A tryptophan in a helix of the plant co-chaperone p23 (from Euphyllophyta) marked the site occupied by an 88-residue minibinder. All structures and binding outcomes described here were computational estimates, and none was measured.

Target sequence: MSRSPEVKWAQRIDKVYITVLLPDARDVKVNQEPDGTFTFSATAGAASNFYELKLELFDKVNKEESKINVGVRSIFCVIEKAEKQWWKKLIGGEGKTPHYVKVDWDKWVDEDDDGRPDVDLGGMDFSNFGDMGEPADKTEHAPGDEKIKEASSEDKKETD

Starting binder sequence: SKRLVLRANITDKKGNKMLGYLYKDKDGVTIEIFGKNVKDPNSAYRAIGLFFKMAERIYRSKFEEKSADVDEKDGNLFMRFEFIRVPQ

Folding the sequences together gives this model.
Amino acid sequence: MSRSPEVKWAQRIDKVYITVLLPDARDVKVNQEPDGTFTFSATAGAASNFYELKLELFDKVNKEESKINVGVRSIFCVIEKAEKQWWKKLIGGEGKTPHYVKVDWDKWVDEDDDGRPDVDLGGMDFSNFGDMGEPADKTEHAPGDEKIKEASSEDKKETD
Amino acid sequence: SKRLVLRANITDKKGNKMLGYLYKDKDGVTIEIFGKNVKDPNSAYRAIGLFFKMAERIYRSKFEEKSADVDEKDGNLFMRFEFIRVPQ
Repeated sequence: MSRSPEVKWAQRIDKVYITVLLPDARDVKVNQEPDGTFTFSATAGAASNFYELKLELFDKVNKEESKINVGVRSIFCVIEKAEKQWWKKLIGGEGKTPHYVKVDWDKWVDEDDDGRPDVDLGGMDFSNFGDMGEPADKTEHAPGDEKIKEASSEDKKETD
Repeated sequence: SKRLVLRANITDKKGNKMLGYLYKDKDGVTIEIFGKNVKDPNSAYRAIGLFFKMAERIYRSKFEEKSADVDEKDGNLFMRFEFIRVPQ
């Protein structure tokens, strides 16, 4: 029986970072096909459990420029994209992202270019911050006015 | 049921404009990003990250990603990330 290790990813316009979170991995095998098929296997843990992954990446990659670094706490892969473009997700296709695939939010702080997005706090609604002192109760979904529903309804008044 | 905590306009250095929403429920937070004609999905991911860091600060909690939905229609980008609180 195999297990799926947690995976974190981030990107640049020309490459994808894939981090397999598996401490003290042994017998690590990583293979990246040009069509975007990424495979990983290893043994880890005191019970010598077998771990494996197969990811169908969003687009094609340059296998020969990809680099693998096996560390103590993780396996870090830098995968060169075949075409310089931003990917909207790691896994291609229409399905939801597997639960063991997560974004590496710390690596998305890009120091090369683009700067950070500006957040316009003038649009913030601070009245909801009061939940820090109030447990979740039904007051949030209480009746209020009929137009208070925050569900993505037409109450937002999209007056174009 | 989730409650809207934060709604903000987000503009990146390239001029991409997005709307961001942070919701809270008893188990965690949800972050949604809506971008019209966003050519660069990286900007949306960076916006999610900023909202995520704000949520950690507001609730003094660590969160881990539970699910992600990314959709694009007619050049309009939609992202929804759900996070659950990590007890310590």

In the starting model, binder Tyr45, Ile48, Phe81 and Phe83 surrounded that tryptophan, target Trp105, while the binder's first strand paired with the target backbone at Asp118 and Asp120. Each variant was built from and compared with the working design, the best found up to that point.

R46P, in the binder's first helix, sharply decreased predicted affinity. Arg46 had hydrogen-bonded to the backbone of target Gly115 and rested against Pro117. No reliable pose emerged, but proline cannot donate that bond and may have distorted the helix.

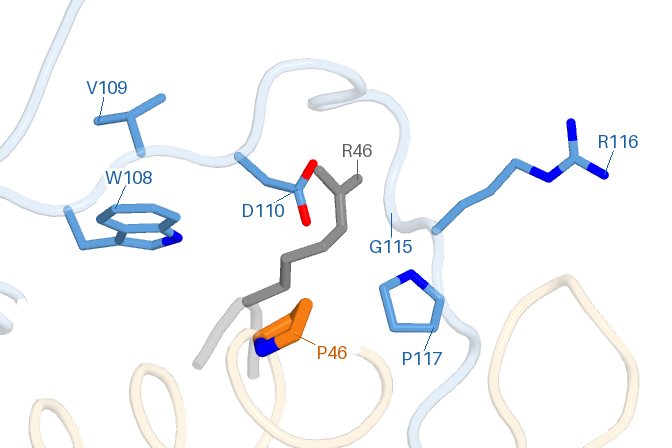
R46P near target Trp108, Gly115 and Pro117, with the old side chain gray, the new one orange and target residues blue. Each close-up shows one of several predicted models, with close polar atoms joined by dashes; some don't hold up in repeat predictions, and the text doesn't count them.

Combining Y45L and L50F in the helix with E72I in the fourth strand also brought a large predicted decrease. Binder Tyr45 had nestled among target Trp9, Lys88, Val103, Trp105 and Trp108, hydrogen-bonding to the Lys88 backbone. Binder Leu50 had grazed target Pro117 and Val119, and binder Glu72 had formed a salt bridge with target Lys88. The new contacts were uncertain, and no single edit could be blamed.

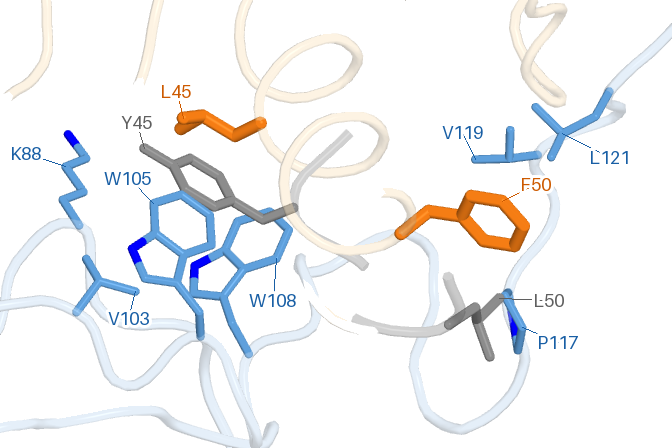
Y45L and L50F with target Lys88, Trp105, Trp108, Pro117 and Val119.

With I10G, in the first strand, predicted affinity decreased. Binder Ile10 had only brushed target Pro117, Asp118 and Val119, and the variant could not be placed reliably. Flexible glycine may have loosened the strand that paired with the target.

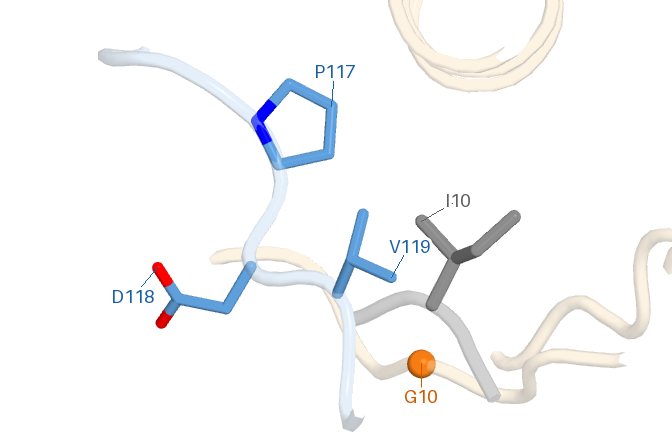
I10G overlaid on the earlier pose, beside target Pro117, Asp118 and Val119.

Y45F decreased predicted affinity. Phenylalanine retains the ring but lacks the hydroxyl that reached the backbone of target Lys88. Although the resulting pose was uncertain, this suggested that the hydrogen bond contributed alongside aromatic packing.

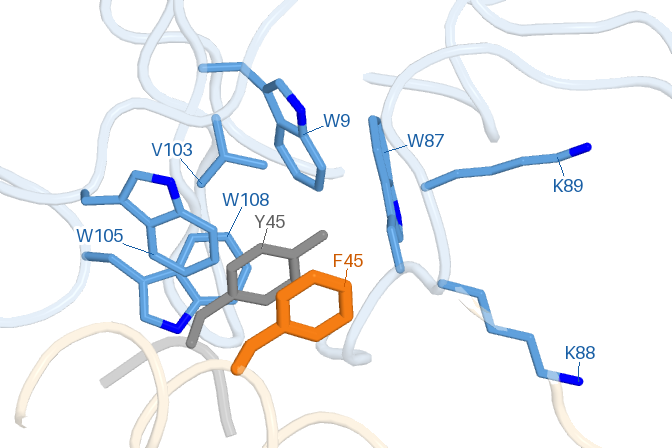
Y45F among target Trp9, Lys88, Val103, Trp105 and Trp108.

A steep decrease in predicted affinity followed E72R. The edit replaced the acidic partner of target Lys88 with another positive charge. Repulsion was a plausible cause, though there was no dependable pose to confirm it.

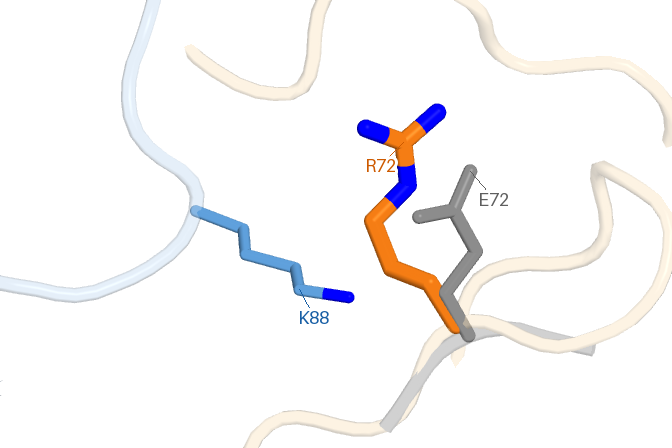
E72R overlaid on the earlier pose, beside target Lys88.

Y45I greatly decreased predicted affinity and left the binding geometry unresolved. Branched isoleucine offers neither a hydroxyl for the backbone of target Lys88 nor a flat ring for the surrounding tryptophans. The loss exceeded that with phenylalanine, implying that the ring mattered too.

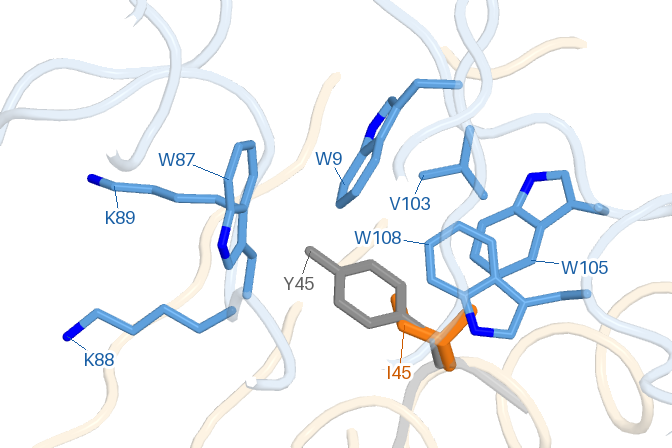
Y45I overlaid on the earlier pose, among target Trp9, Lys88, Trp105 and Trp108.

F52R, in the helix, increased predicted affinity. Binder Phe52 had made no consistent target contact, whereas Arg52 lay against target Trp105, possibly benefiting from the attraction between a cation and an aromatic ring. The pose also shifted: binder Arg7 gained a backbone hydrogen bond and a salt bridge with target Asp125, and binder Ala8 met target Met124. This variant replaced the starting binder as the working design.

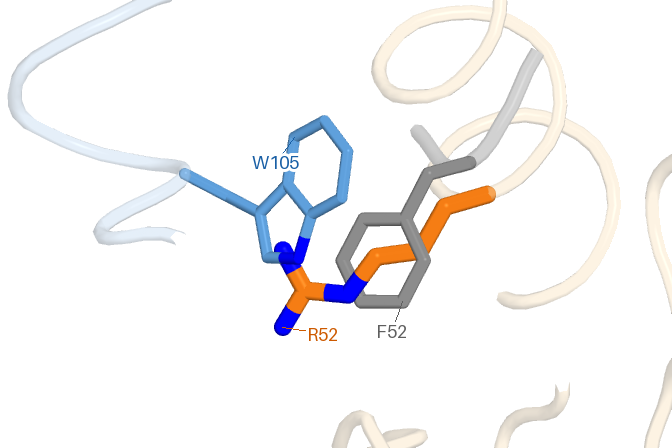
F52R beside target Trp105.

Together, R3H, I48A and D69Y decreased predicted affinity substantially. Binder Arg3, in the first strand, no longer had a steady partner in the working design, while Ile48 touched target Trp105 and Asp69, in the fourth strand, touched target Lys96. Alanine may have left a gap beside the tryptophan, but the edits were not separated and no trustworthy pose was obtained.

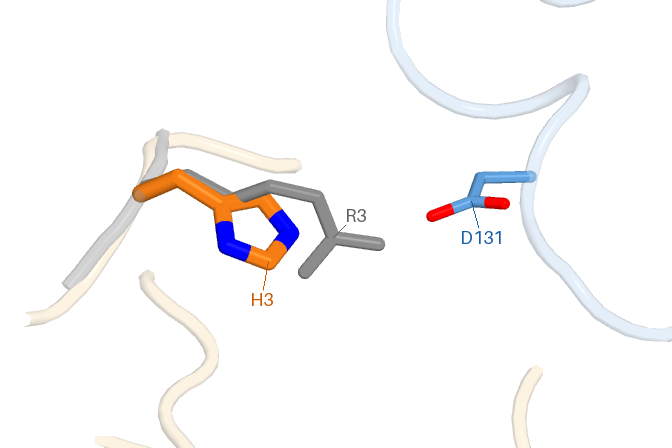
R3H overlaid on the earlier pose, with target Asp131.

The variant carrying Y45M, I58M and E65D showed a large decrease in predicted affinity. Beyond removing the tyrosine's ring and hydroxyl, it altered the helix residue touching target Phe129 and shortened binder Glu65, a fourth-strand residue that had hydrogen-bonded to target Lys102, Val103 and Trp105. Its contacts could not be established, and any of the edits might have contributed.

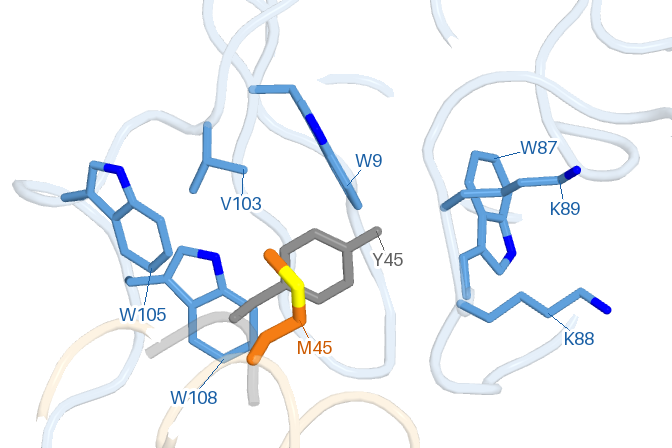
Y45M among target Trp9, Lys88, Val103, Trp105 and Trp108.

Predicted affinity decreased sharply with G49L. Binder Gly49, in the helix, had made only glancing contact with target Trp105. The variant had no well-defined pose, but a branched, nonpolar side chain may have fitted poorly against the nearby polar target backbone.

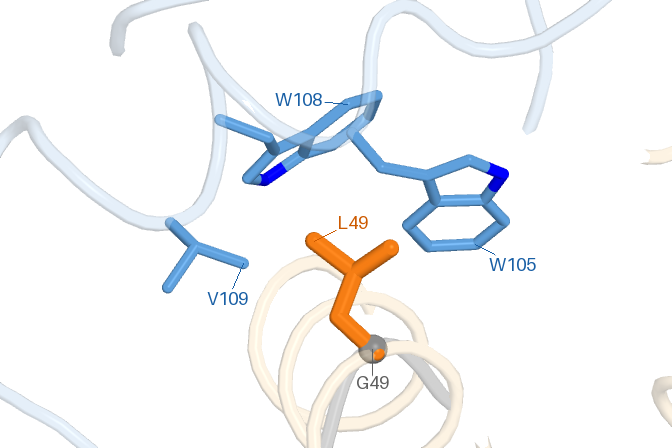
G49L overlaid on the earlier pose, near target Trp105, Trp108 and Val109.

E65Q produced an increase in predicted affinity and joined F52R in the working design. In a shifted pose, binder Gln65 still lay against target Lys102 and bonded to the Val103 backbone, but traded the hydrogen bond with target Trp105 for one to the Val101 backbone. Unlike a carboxylate, an amide can donate hydrogen bonds, which probably suited the carbonyls of this target strand.

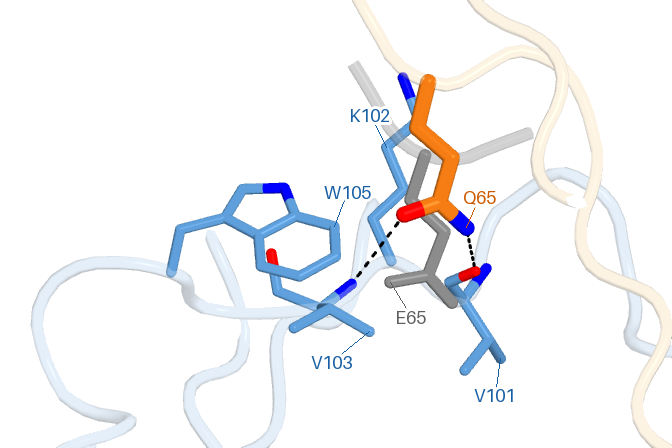
E65Q beside target Val101, Lys102, Val103 and Trp105.

When I48T, G49K and E72F were introduced together, predicted affinity increased, and all three were carried forward. Binder Thr48 maintained contact with target Trp105. Binder Lys49 lay along that tryptophan, hydrogen-bonded to the backbones of target Trp105 and Trp108, and formed a salt bridge with target Asp110, making polar interactions unavailable to leucine. Binder Phe72 stayed against target Lys88 without the former salt bridge.

As the pose adjusted, binder Lys13 gained a backbone hydrogen bond with target Asp118, while binder Asp40 lost its hydrogen bond to target Trp86 and binder Arg46 its packing against target Trp108. The new Lys49 contacts offered a plausible explanation, but no variant isolated their effect.

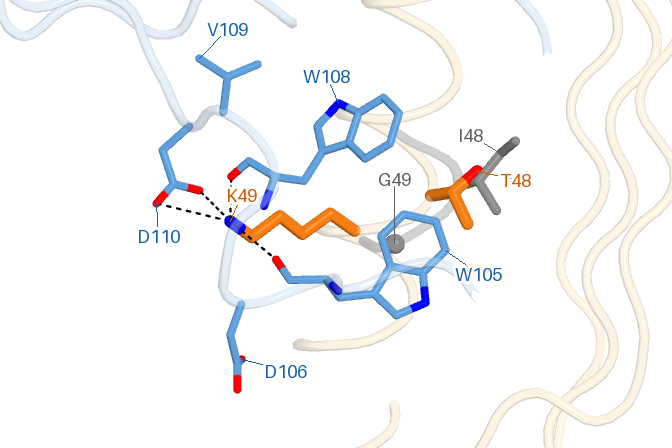
G49K and I48T with target Trp105, Trp108 and Asp110.

Y59R, farther along the helix, caused a large decrease in predicted affinity. Binder Tyr59 had lacked any persistent target contact and the variant could not be positioned with confidence, so the contacts did not explain the result.

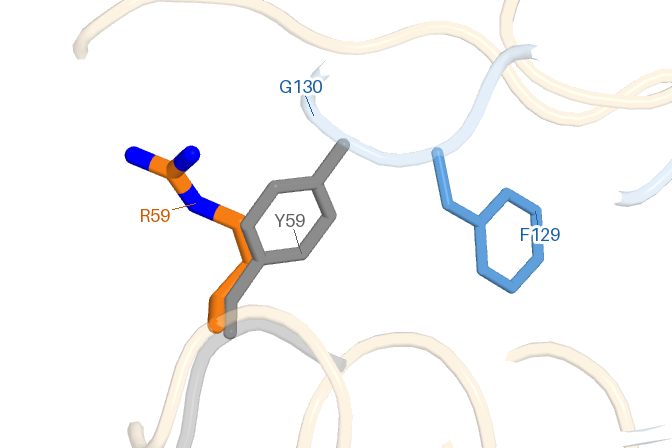
Y59R overlaid on the earlier pose, near target Phe129 and Gly130.

With I10S, R57Y and F83R, predicted affinity decreased steeply. Binder Ile10 had rested on target Leu121 and binder Phe83, in the fifth strand, on target Trp105, while Arg57 in the binder's helix had no stable partner. Making hydrophobic contacts polar may have been costly, although the pose was unresolved and the individual effects unknown.

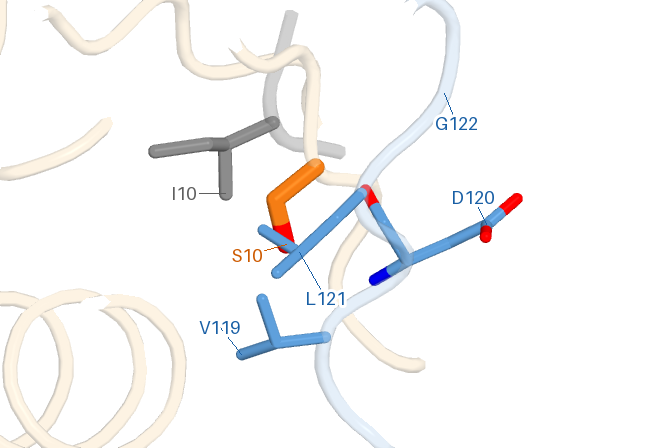
I10S overlaid on the earlier pose, beside target Val119, Asp120, Leu121 and Gly122.

D71K, in the fourth strand, decreased predicted affinity. Binder Asp71 had sat near the like-charged target Glu94, yet Lys71 formed no lasting contact in its place. The pose shifted and binder Lys13 lost its backbone hydrogen bond with target Asp118, which may have outweighed any relief of repulsion.

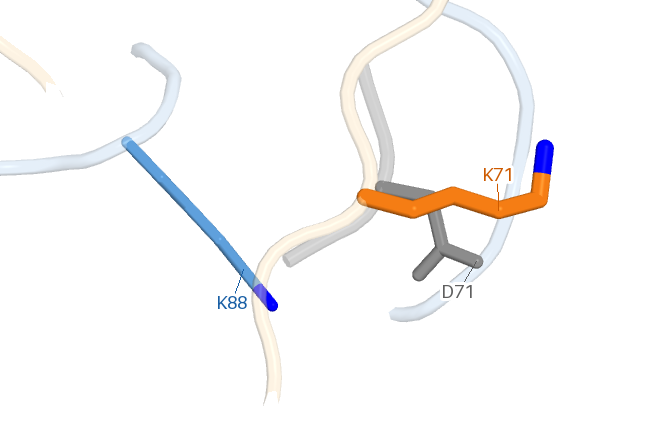
D71K with target Lys88.

The best design overall carried I48T, G49K, F52R, E65Q and E72F. Its predicted affinity was far higher than that of the starting binder, and its interface was modelled with confidence.

Final binder sequence: SKRLVLRANITDKKGNKMLGYLYKDKDGVTIEIFGKNVKDPNSAYRATKLFRKMAERIYRSKFEQKSADVDFKDGNLFMRFEFIRVPQ

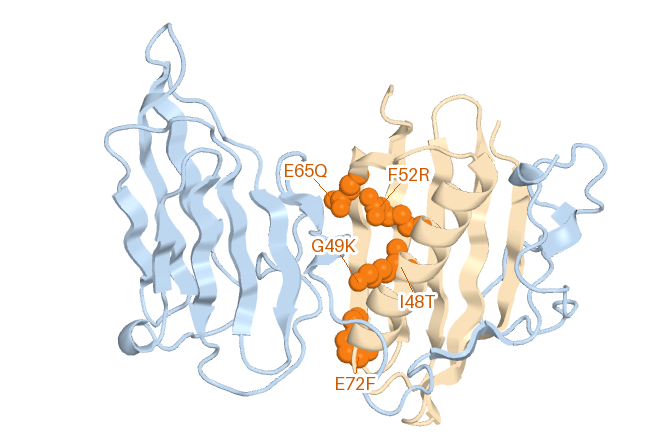
The final complex, with the target pale blue, the binder pale orange and side chains that differ from the start as orange spheres.

The predictions favored a binder built around target Trp105. Tyrosine was preferred at binder position 45, apparently for both its ring and its hydroxyl, with Thr48, Arg52, Phe81 and Phe83 completing the packing on the tryptophan. They also favored glutamine at position 65, facing the target backbone at Val101 and Val103, and, in combination with Thr48, a lysine at 49 reaching target Asp110 and a phenylalanine at 72 against target Lys88. The binder's first strand extended the interface through backbone pairing and hydrophobic contact with target Leu121 and Met124. The models disfavored replacing binder Tyr45, as well as placing proline at 46, glycine at 10, leucine at 49, arginine at 59 or 72, or lysine at 71.